Interviewer: The target is a bacterial DUF6883 domain-containing protein: MPNASEAEVPEAKIVRYLLNPNHRSGKSKAQFFLRHGFRSEEWAKLATALLQHASENEVTRREPTPLGERFVIDGLIALADGSTAMLRVVWFIETGETIARLATAYPVRSKRTTQ

The starting nanobody, numbered sequentially along its chain, is: EVQLVESGGGQVETGGSLRLSCQASGSNFEDYDMAWFRQRPGKEREFVATIRAIDGKTTYGSSVKGRFTISRDNAKSTVYLQMNSLKPEDTAVYYCYALSDDGESWGQGTQVTVSS

A model of the two together, with the target as the first chain:
Amino acid sequence: MPNASEAEVPEAKIVRYLLNPNHRSGKSKAQFFLRHGFRSEEWAKLATALLQHASENEVTRREPTPLGERFVIDGLIALADGSTAMLRVVWFIETGETIARLATAYPVRSKRTTQ
Amino acid sequence: EVQLVESGGGQVETGGSLRLSCQASGSNFEDYDMAWFRQRPGKEREFVATIRAIDGKTTYGSSVKGRFTISRDNAKSTVYLQMNSLKPEDTAVYYCYALSDDGESWGQGTQVTVSS
């Protein structure tokens, strides 16, 4: 991801979406992070974990949109309760900009062959 | 997911003004980056203006900057395009566009015709 060390995590994306169990489309994502020890009053802990995830993992895929480009990063993350999960984190760079901002994050399954 | 319905298109003389509206139905309108695109006759769809969900930052295409203003009213789930100082080259179908973290939606479009 271009300029990953300068990526932005807006407080509103954490507090109003990823840690908001009343957010209609983000409810299941918020329930996951809250169960694993993240709290809105300490939103910076999740922001730091997501920035570290972006610095430690390669981009899995790039997805163009009419307003910019999404960067999908799949990789392990250390959660606030000490557990580890495979997390998909999506970053967005607007057309004409160079700095990514957090779009979304949610757990994904590890690669496994089904029986 | 969101459905978008544009209104306010029509015919206007050069130098005139129009205000387009786009009403969203569905939940979480406040989370969508909203934009206007247009398709001029014989041309591909092109970017006009966008307004970010997170902070309301606006960005404009170079051909409309200073003449058009995008705005939003989250309480009414509506995005607007105020078009001033209209020119014949602004004649197009104008499309509302919504982008969320994991989806996108287009309106059906509204015709704007600017006569000389």

Designer: All structures and mutation effects here are inferred from computed predictions, not measured.

Interviewer: Does S27K reduce the binder's predicted affinity?

Designer: No, it stays about level. Ser27 in CDR1 rests against the target's Arg24, while lysine finds no steady partner. That contact seems dispensable, and the baseline remains the starting design.

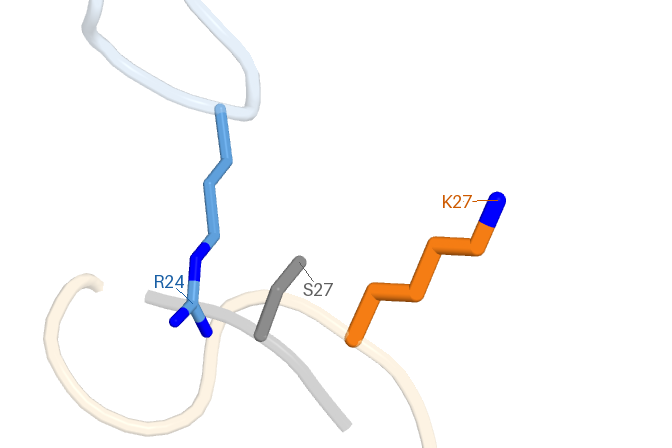
S27K near the target's Arg24, with the old side chain gray, the new one orange and target residues blue. Throughout, dashed lines are the polar contacts of just the one model drawn; only those that persist from model to model count as bonds in the text.

Interviewer: Does A35V+I54M+Y97A undermine what the baseline does well?

Designer: Yes, severely: the model cannot place this binder reliably. In the baseline, Ala35 touches the target's Leu67, Tyr97 covers Pro66 and Leu67, and Ile54 meets Pro10, Ala12 and Lys13. Removing the tyrosine ring may uncover that hydrophobic loop, but any of the mutations could be responsible.

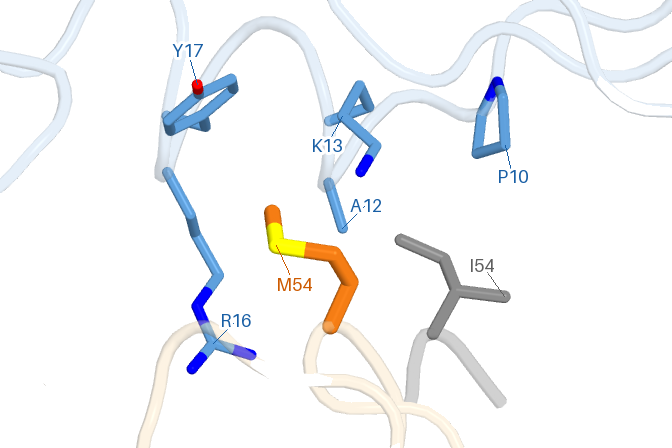
I54M near the target's Pro10, Ala12 and Lys13.

Interviewer: Would ordering S27A give me a better binder?

Designer: No, an equivalent one is expected, so we keep serine. Alanine only grazes the target's Arg24. With both short and long replacements tolerated, position 27 appears to contribute little.

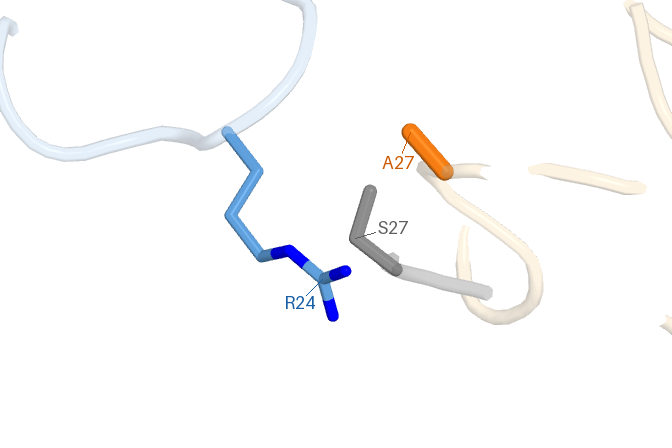
S27A beside the target's Arg24.

Interviewer: Would D102E hurt the binder's grip?

Designer: No, it is predicted to improve it. Asp102 in CDR3 forms a salt bridge with the target's Lys29. Glutamate keeps that, adds a hydrogen bond to Tyr17 and touches Ser25, presumably because its extra methylene carries the same charge farther. D102E joins the baseline.

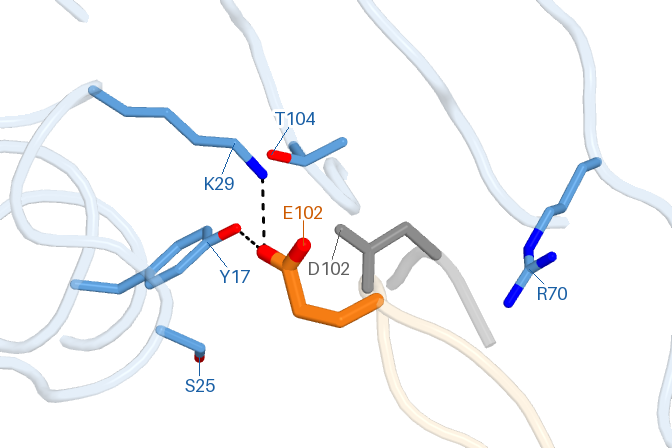
D102E among the target's Tyr17, Ser25 and Lys29.

Interviewer: In which direction does G56D+E102F push binding?

Designer: Downward, in the prediction. Phenylalanine still touches the target's Ser25 but cannot supply the Lys29 salt bridge or Tyr17 hydrogen bond. Position 56 in CDR2 has no steady contact either way. I suspect the lost acid, though replacing glycine could also strain CDR2.

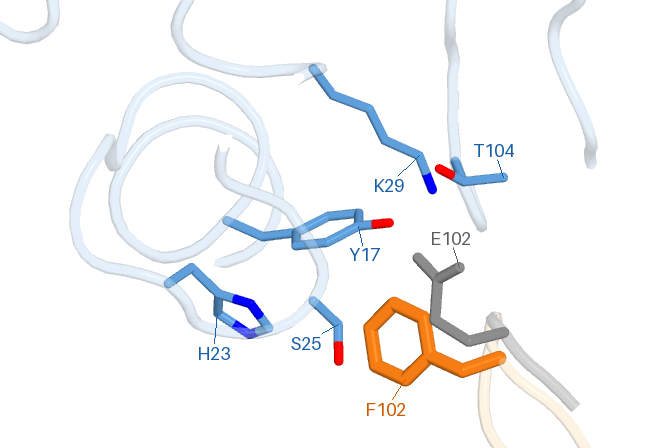
E102F near the target's Tyr17, Ser25 and Lys29.

Interviewer: Does Y97R+L99V make this a better binder?

Designer: No, a far worse one by prediction, with no dependable binding position. The baseline's Tyr97 and Leu99, both in CDR3, cover the target's Thr65, Pro66, Leu67 and Phe92 between them. A charge and a shorter side chain probably suit that largely nonpolar patch poorly.

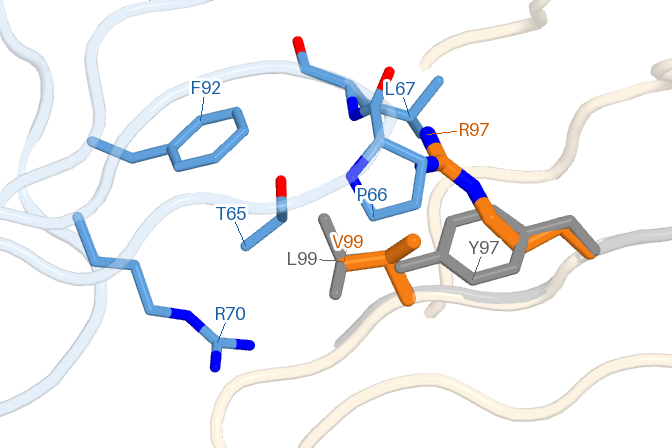
Y97R+L99V laid onto the earlier pose, near the target's Pro66, Leu67 and Phe92.

Interviewer: Does D101Y reduce affinity?

Designer: Yes, the model says it does. The binder's Asp101 pairs with the target's Lys13 and nestles against Ala103 and Thr104. Tyrosine gives that up to lie against Lys13 and Tyr17. The ring may be too bulky for the spot aspartate occupies.

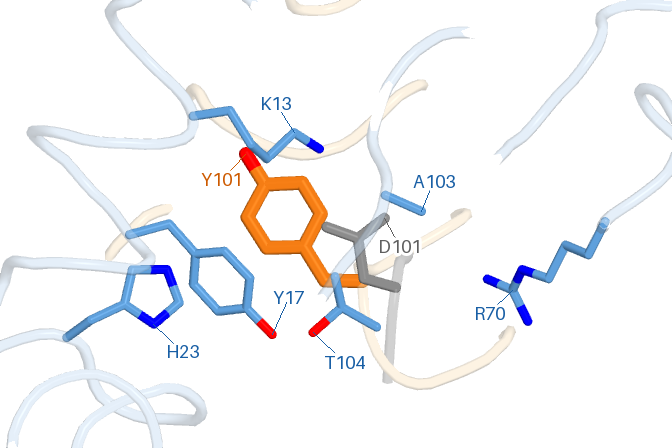
D101Y among the target's Lys13, Tyr17, Ala103 and Thr104.

Interviewer: Does Y97N+S100W+E102M undermine the baseline?

Designer: Yes, predicted binding falls sharply. Asn97 hardly reaches the target's Pro66 and Leu67, and Met102 abandons Lys29 and Tyr17 for Val72 and Val90. Trp100 keeps serine's backbone hydrogen bond to Arg70. The binder's Asp101 switches from Lys13 to Lys29, suggesting that CDR3 sits differently overall.

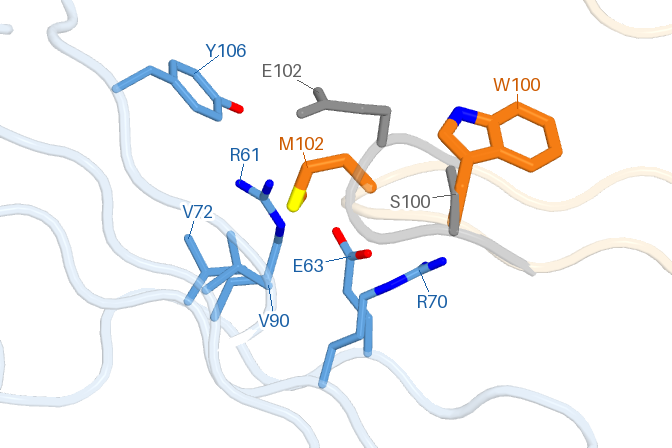
S100W and E102M near the target's Arg70, Val72 and Val90, with the old binder laid onto the new pose.

Interviewer: Would ordering N28R+L99I+D101Y get me a better binder?

Designer: No, expect a much worse one. In CDR1, Arg28 loses asparagine's hydrogen bond to the target's Ser25. Ile99 keeps Thr65 but loses Leu67 and Phe92, perhaps because it branches closer to the backbone than leucine. Tyr101 hydrogen-bonds to Lys29, while the binder's Glu102 loses its salt bridge there.

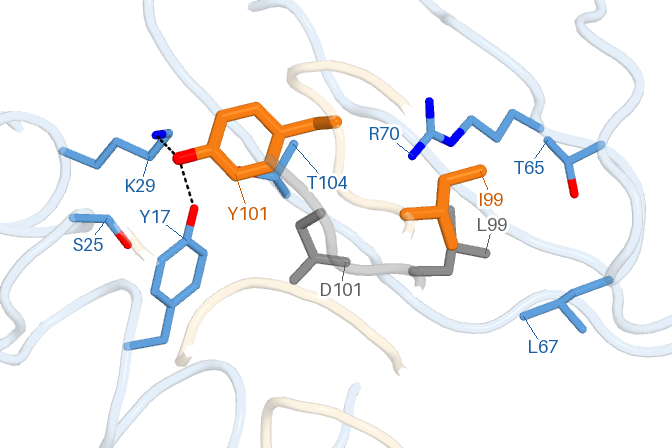
L99I and D101Y near the target's Lys29, Thr65 and Leu67.

Interviewer: Would D31I+D33N+R52K hurt the grip?

Designer: Yes, the modelled grip weakens greatly. CDR1 loses acids: Ile31 trades a hydrogen bond with the target's His23 for contact with Ser25, and Asn33 loses the salt bridge to Arg101. Lys52 in CDR2 still pairs with Glu94, but CDR3's bridges rearrange. Removing negative charge probably suits this basic surface badly.

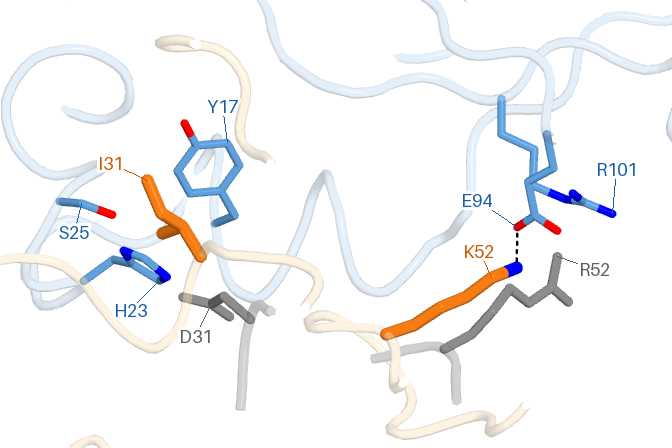
D31I and R52K near the target's His23, Ser25, Glu94 and Arg101.

Interviewer: Which way does T50S+R52Y+I54V push binding?

Designer: Steeply downward, as computed. All lie in CDR2. Tyr52 replaces arginine's salt bridge to the target's Glu94 with a hydrogen bond. Position 50 remains marginal, and Val54 actually gains contact with Ala12 and Lys13. The lost charge pair is a plausible cause, but this step doesn't isolate it.

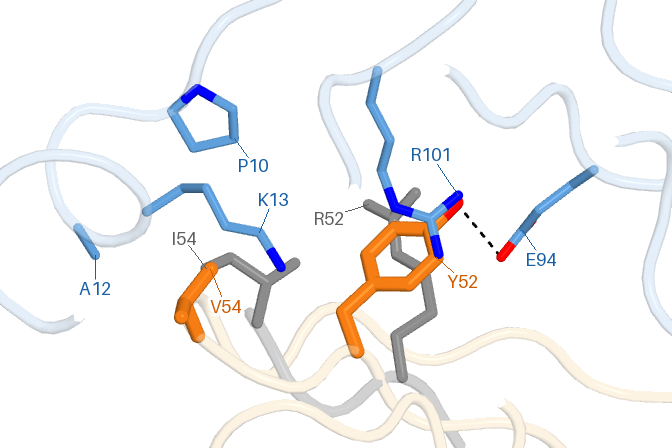
R52Y and I54V near the target's Ala12, Lys13 and Glu94.

Interviewer: Does D33L+K57Y make it a better binder?

Designer: No, it is predicted to be far worse. The binder's Asp33 and Lys57 give up salt bridges to the target's Arg101 and Glu97, respectively. Leu33 reaches Leu67, but the binder's Leu99 loses that same contact, and Tyr57 finds no steady partner. The added hydrophobicity apparently fails to compensate.

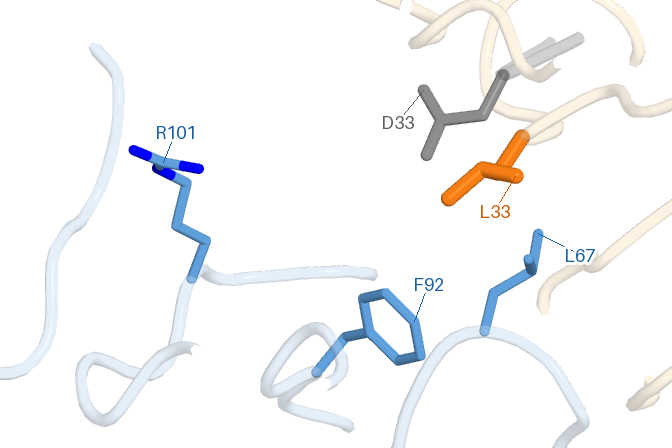
D33L near the target's Leu67, Phe92 and Arg101.

Interviewer: Does I54T+L99T+S100D reduce affinity?

Designer: Yes, predicted affinity drops. Thr54 loses a faint contact with the target's Ala12, and Asp100 loses the backbone hydrogen bond to Arg70 despite its opposite charge. Thr99 only brushes Leu67 and Arg70, and is probably too small and polar to replace leucine.

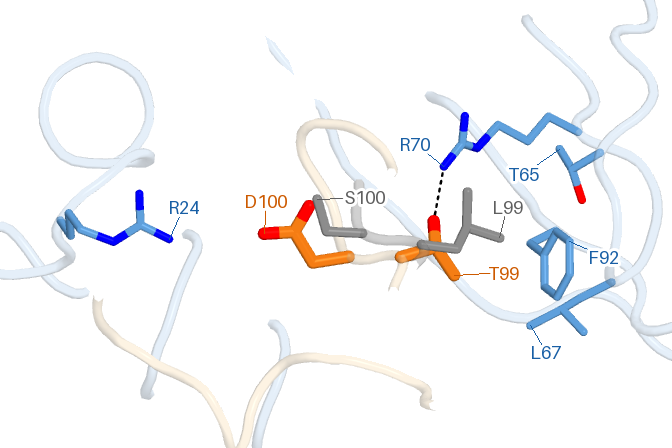
L99T and S100D near the target's Leu67, Arg70 and Phe92.

Interviewer: Does I54F+D101G undermine the baseline?

Designer: No, the prediction has it building on it, and both mutations carry forward. Ile54 only skims the target's Ala12, whereas phenylalanine lies against Ala12 and Arg16 on that helix. Gly101 surrenders the Lys13 salt bridge, while the binder's Asn28 gains contacts with His23 and Arg24. The ring may fill space and the glycine may relax CDR3, but I can't divide the credit.

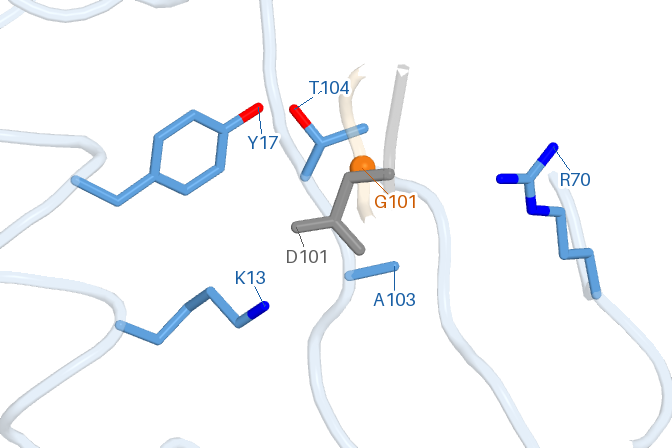
D101G near the target's Lys13, Tyr17, Ala103 and Thr104.

Interviewer: Would ordering N28G+E30D+S100N give me a better binder?

Designer: Yes, a better one is expected, and it becomes the baseline. Gly28 largely releases the target's His23 and Arg24. Glu30 only grazes Arg16, but Asp30 hydrogen-bonds to His23, and Asp31 moves from His23 to Lys13 and Tyr17. Asn100 keeps the Arg70 backbone bond. The binder's Lys57 loses its bridge to Glu97, and its Glu102 swaps Tyr17 for Tyr106. CDR1 may simply settle better this way.

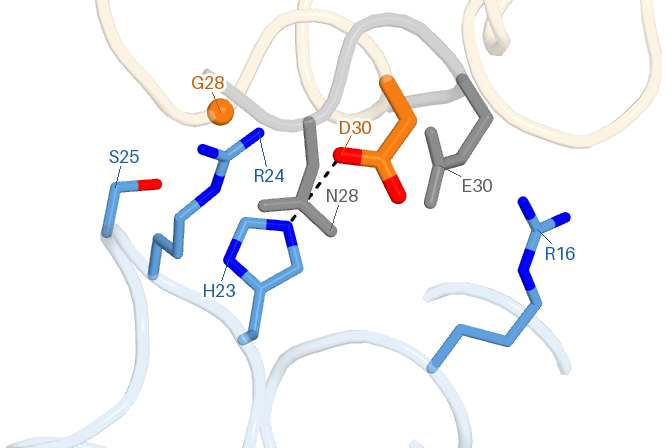
N28G and E30D near the target's Arg16, His23, Arg24 and Ser25.

Interviewer: Would G28N+F54H hurt the grip?

Designer: Yes, badly, according to the model. Asn28 touches the target's Ser25, but His54 only skims Lys13, where phenylalanine covers Ala12, Lys13 and Arg16. The smaller, more polar ring probably fits their nonpolar portions less well, though losing glycine may matter too.

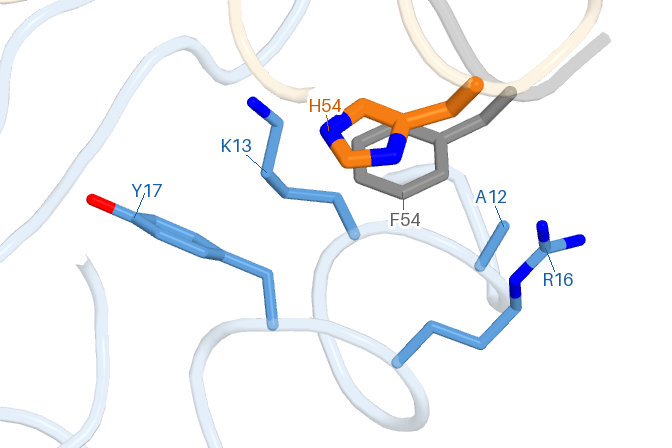
F54H near the target's Ala12, Lys13 and Arg16.

Interviewer: In which direction does G28F+R52N+F54H push binding?

Designer: Far downward, in the prediction. Phe28 meets the target's His23, but the binder's Asp30 loses its hydrogen bond there. His54 leaves the helix for Pro10 and Arg101. Asn52 only hydrogen-bonds to Glu94, and the binder's Asp33 now sits near that acid, possibly causing repulsion.

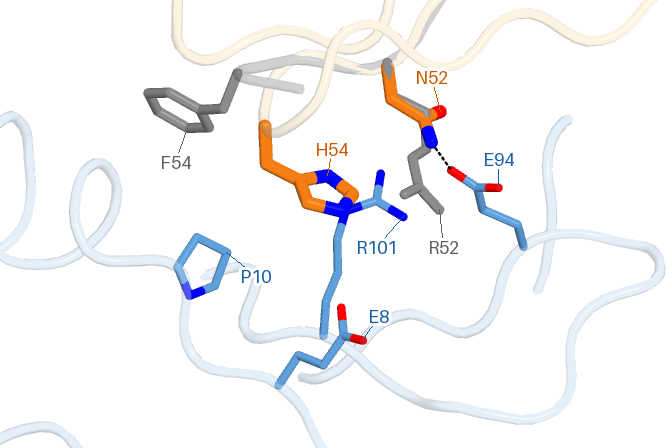
R52N and F54H near the target's Pro10, Glu94 and Arg101, with the old binder laid onto the new pose.

Interviewer: Does R52N alone make a better binder?

Designer: No, a worse one is predicted. Arg52 pairs with the target's Glu94 and lies against Arg101 despite their like charges. Asparagine scarcely reaches either, and the binder's Phe54 loses Ala12 while gaining a backbone hydrogen bond to Arg16. Arginine's length and charge both seem useful.

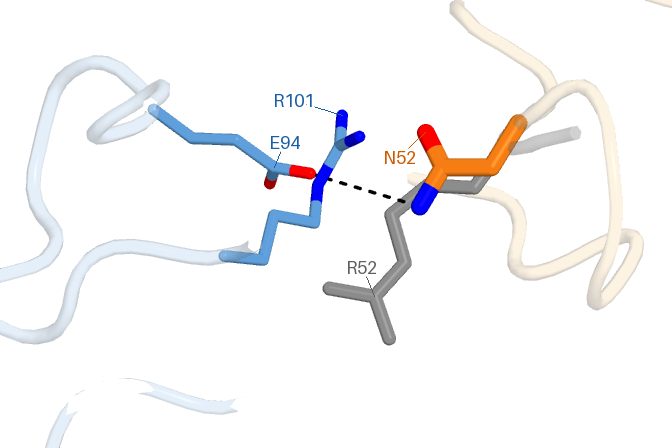
R52N beside the target's Glu94 and Arg101.

Interviewer: Which design comes out best overall?

Designer: The one carrying N28G+E30D+I54F+S100N+D101G+D102E, predicted to bind far better than the start, with a confidently modelled interface: EVQLVESGGGQVETGGSLRLSCQASGSGFDDYDMAWFRQRPGKEREFVATIRAFDGKTTYGSSVKGRFTISRDNAKSTVYLQMNSLKPEDTAVYYCYALNGEGESWGQGTQVTVSS

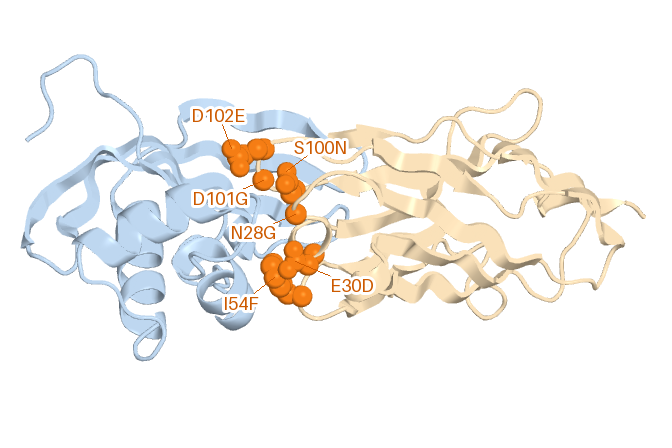
The final complex, target pale blue and binder pale orange, with changed side chains as orange spheres.

Interviewer: What does this target want from a binder?

Designer: The predictions favor hydrophobic cover for its Pro66 and Leu67 loop, from the binder's Ala35, Phe37, Phe47, Tyr97, Leu99 and Trp106. They also favor matched charges: the binder's Asp31, Asp33, Glu102 and Arg52 face the target's Lys13, Arg101, Lys29 and Glu94, respectively. The binder's Phe54 covers the helix at Ala12, its Asp30 bonds to His23, and its CDR3 backbone holds Arg70. Glycines at binder positions 28 and 101 fit, though neither is tried alone.

They disfavor tyrosine at binder position 101 and asparagine at 52. From combined mutations, and so less certainly, they also warn against histidine at 54, replacing Tyr97 or Leu99, and neutralizing the acids at 33 and 102.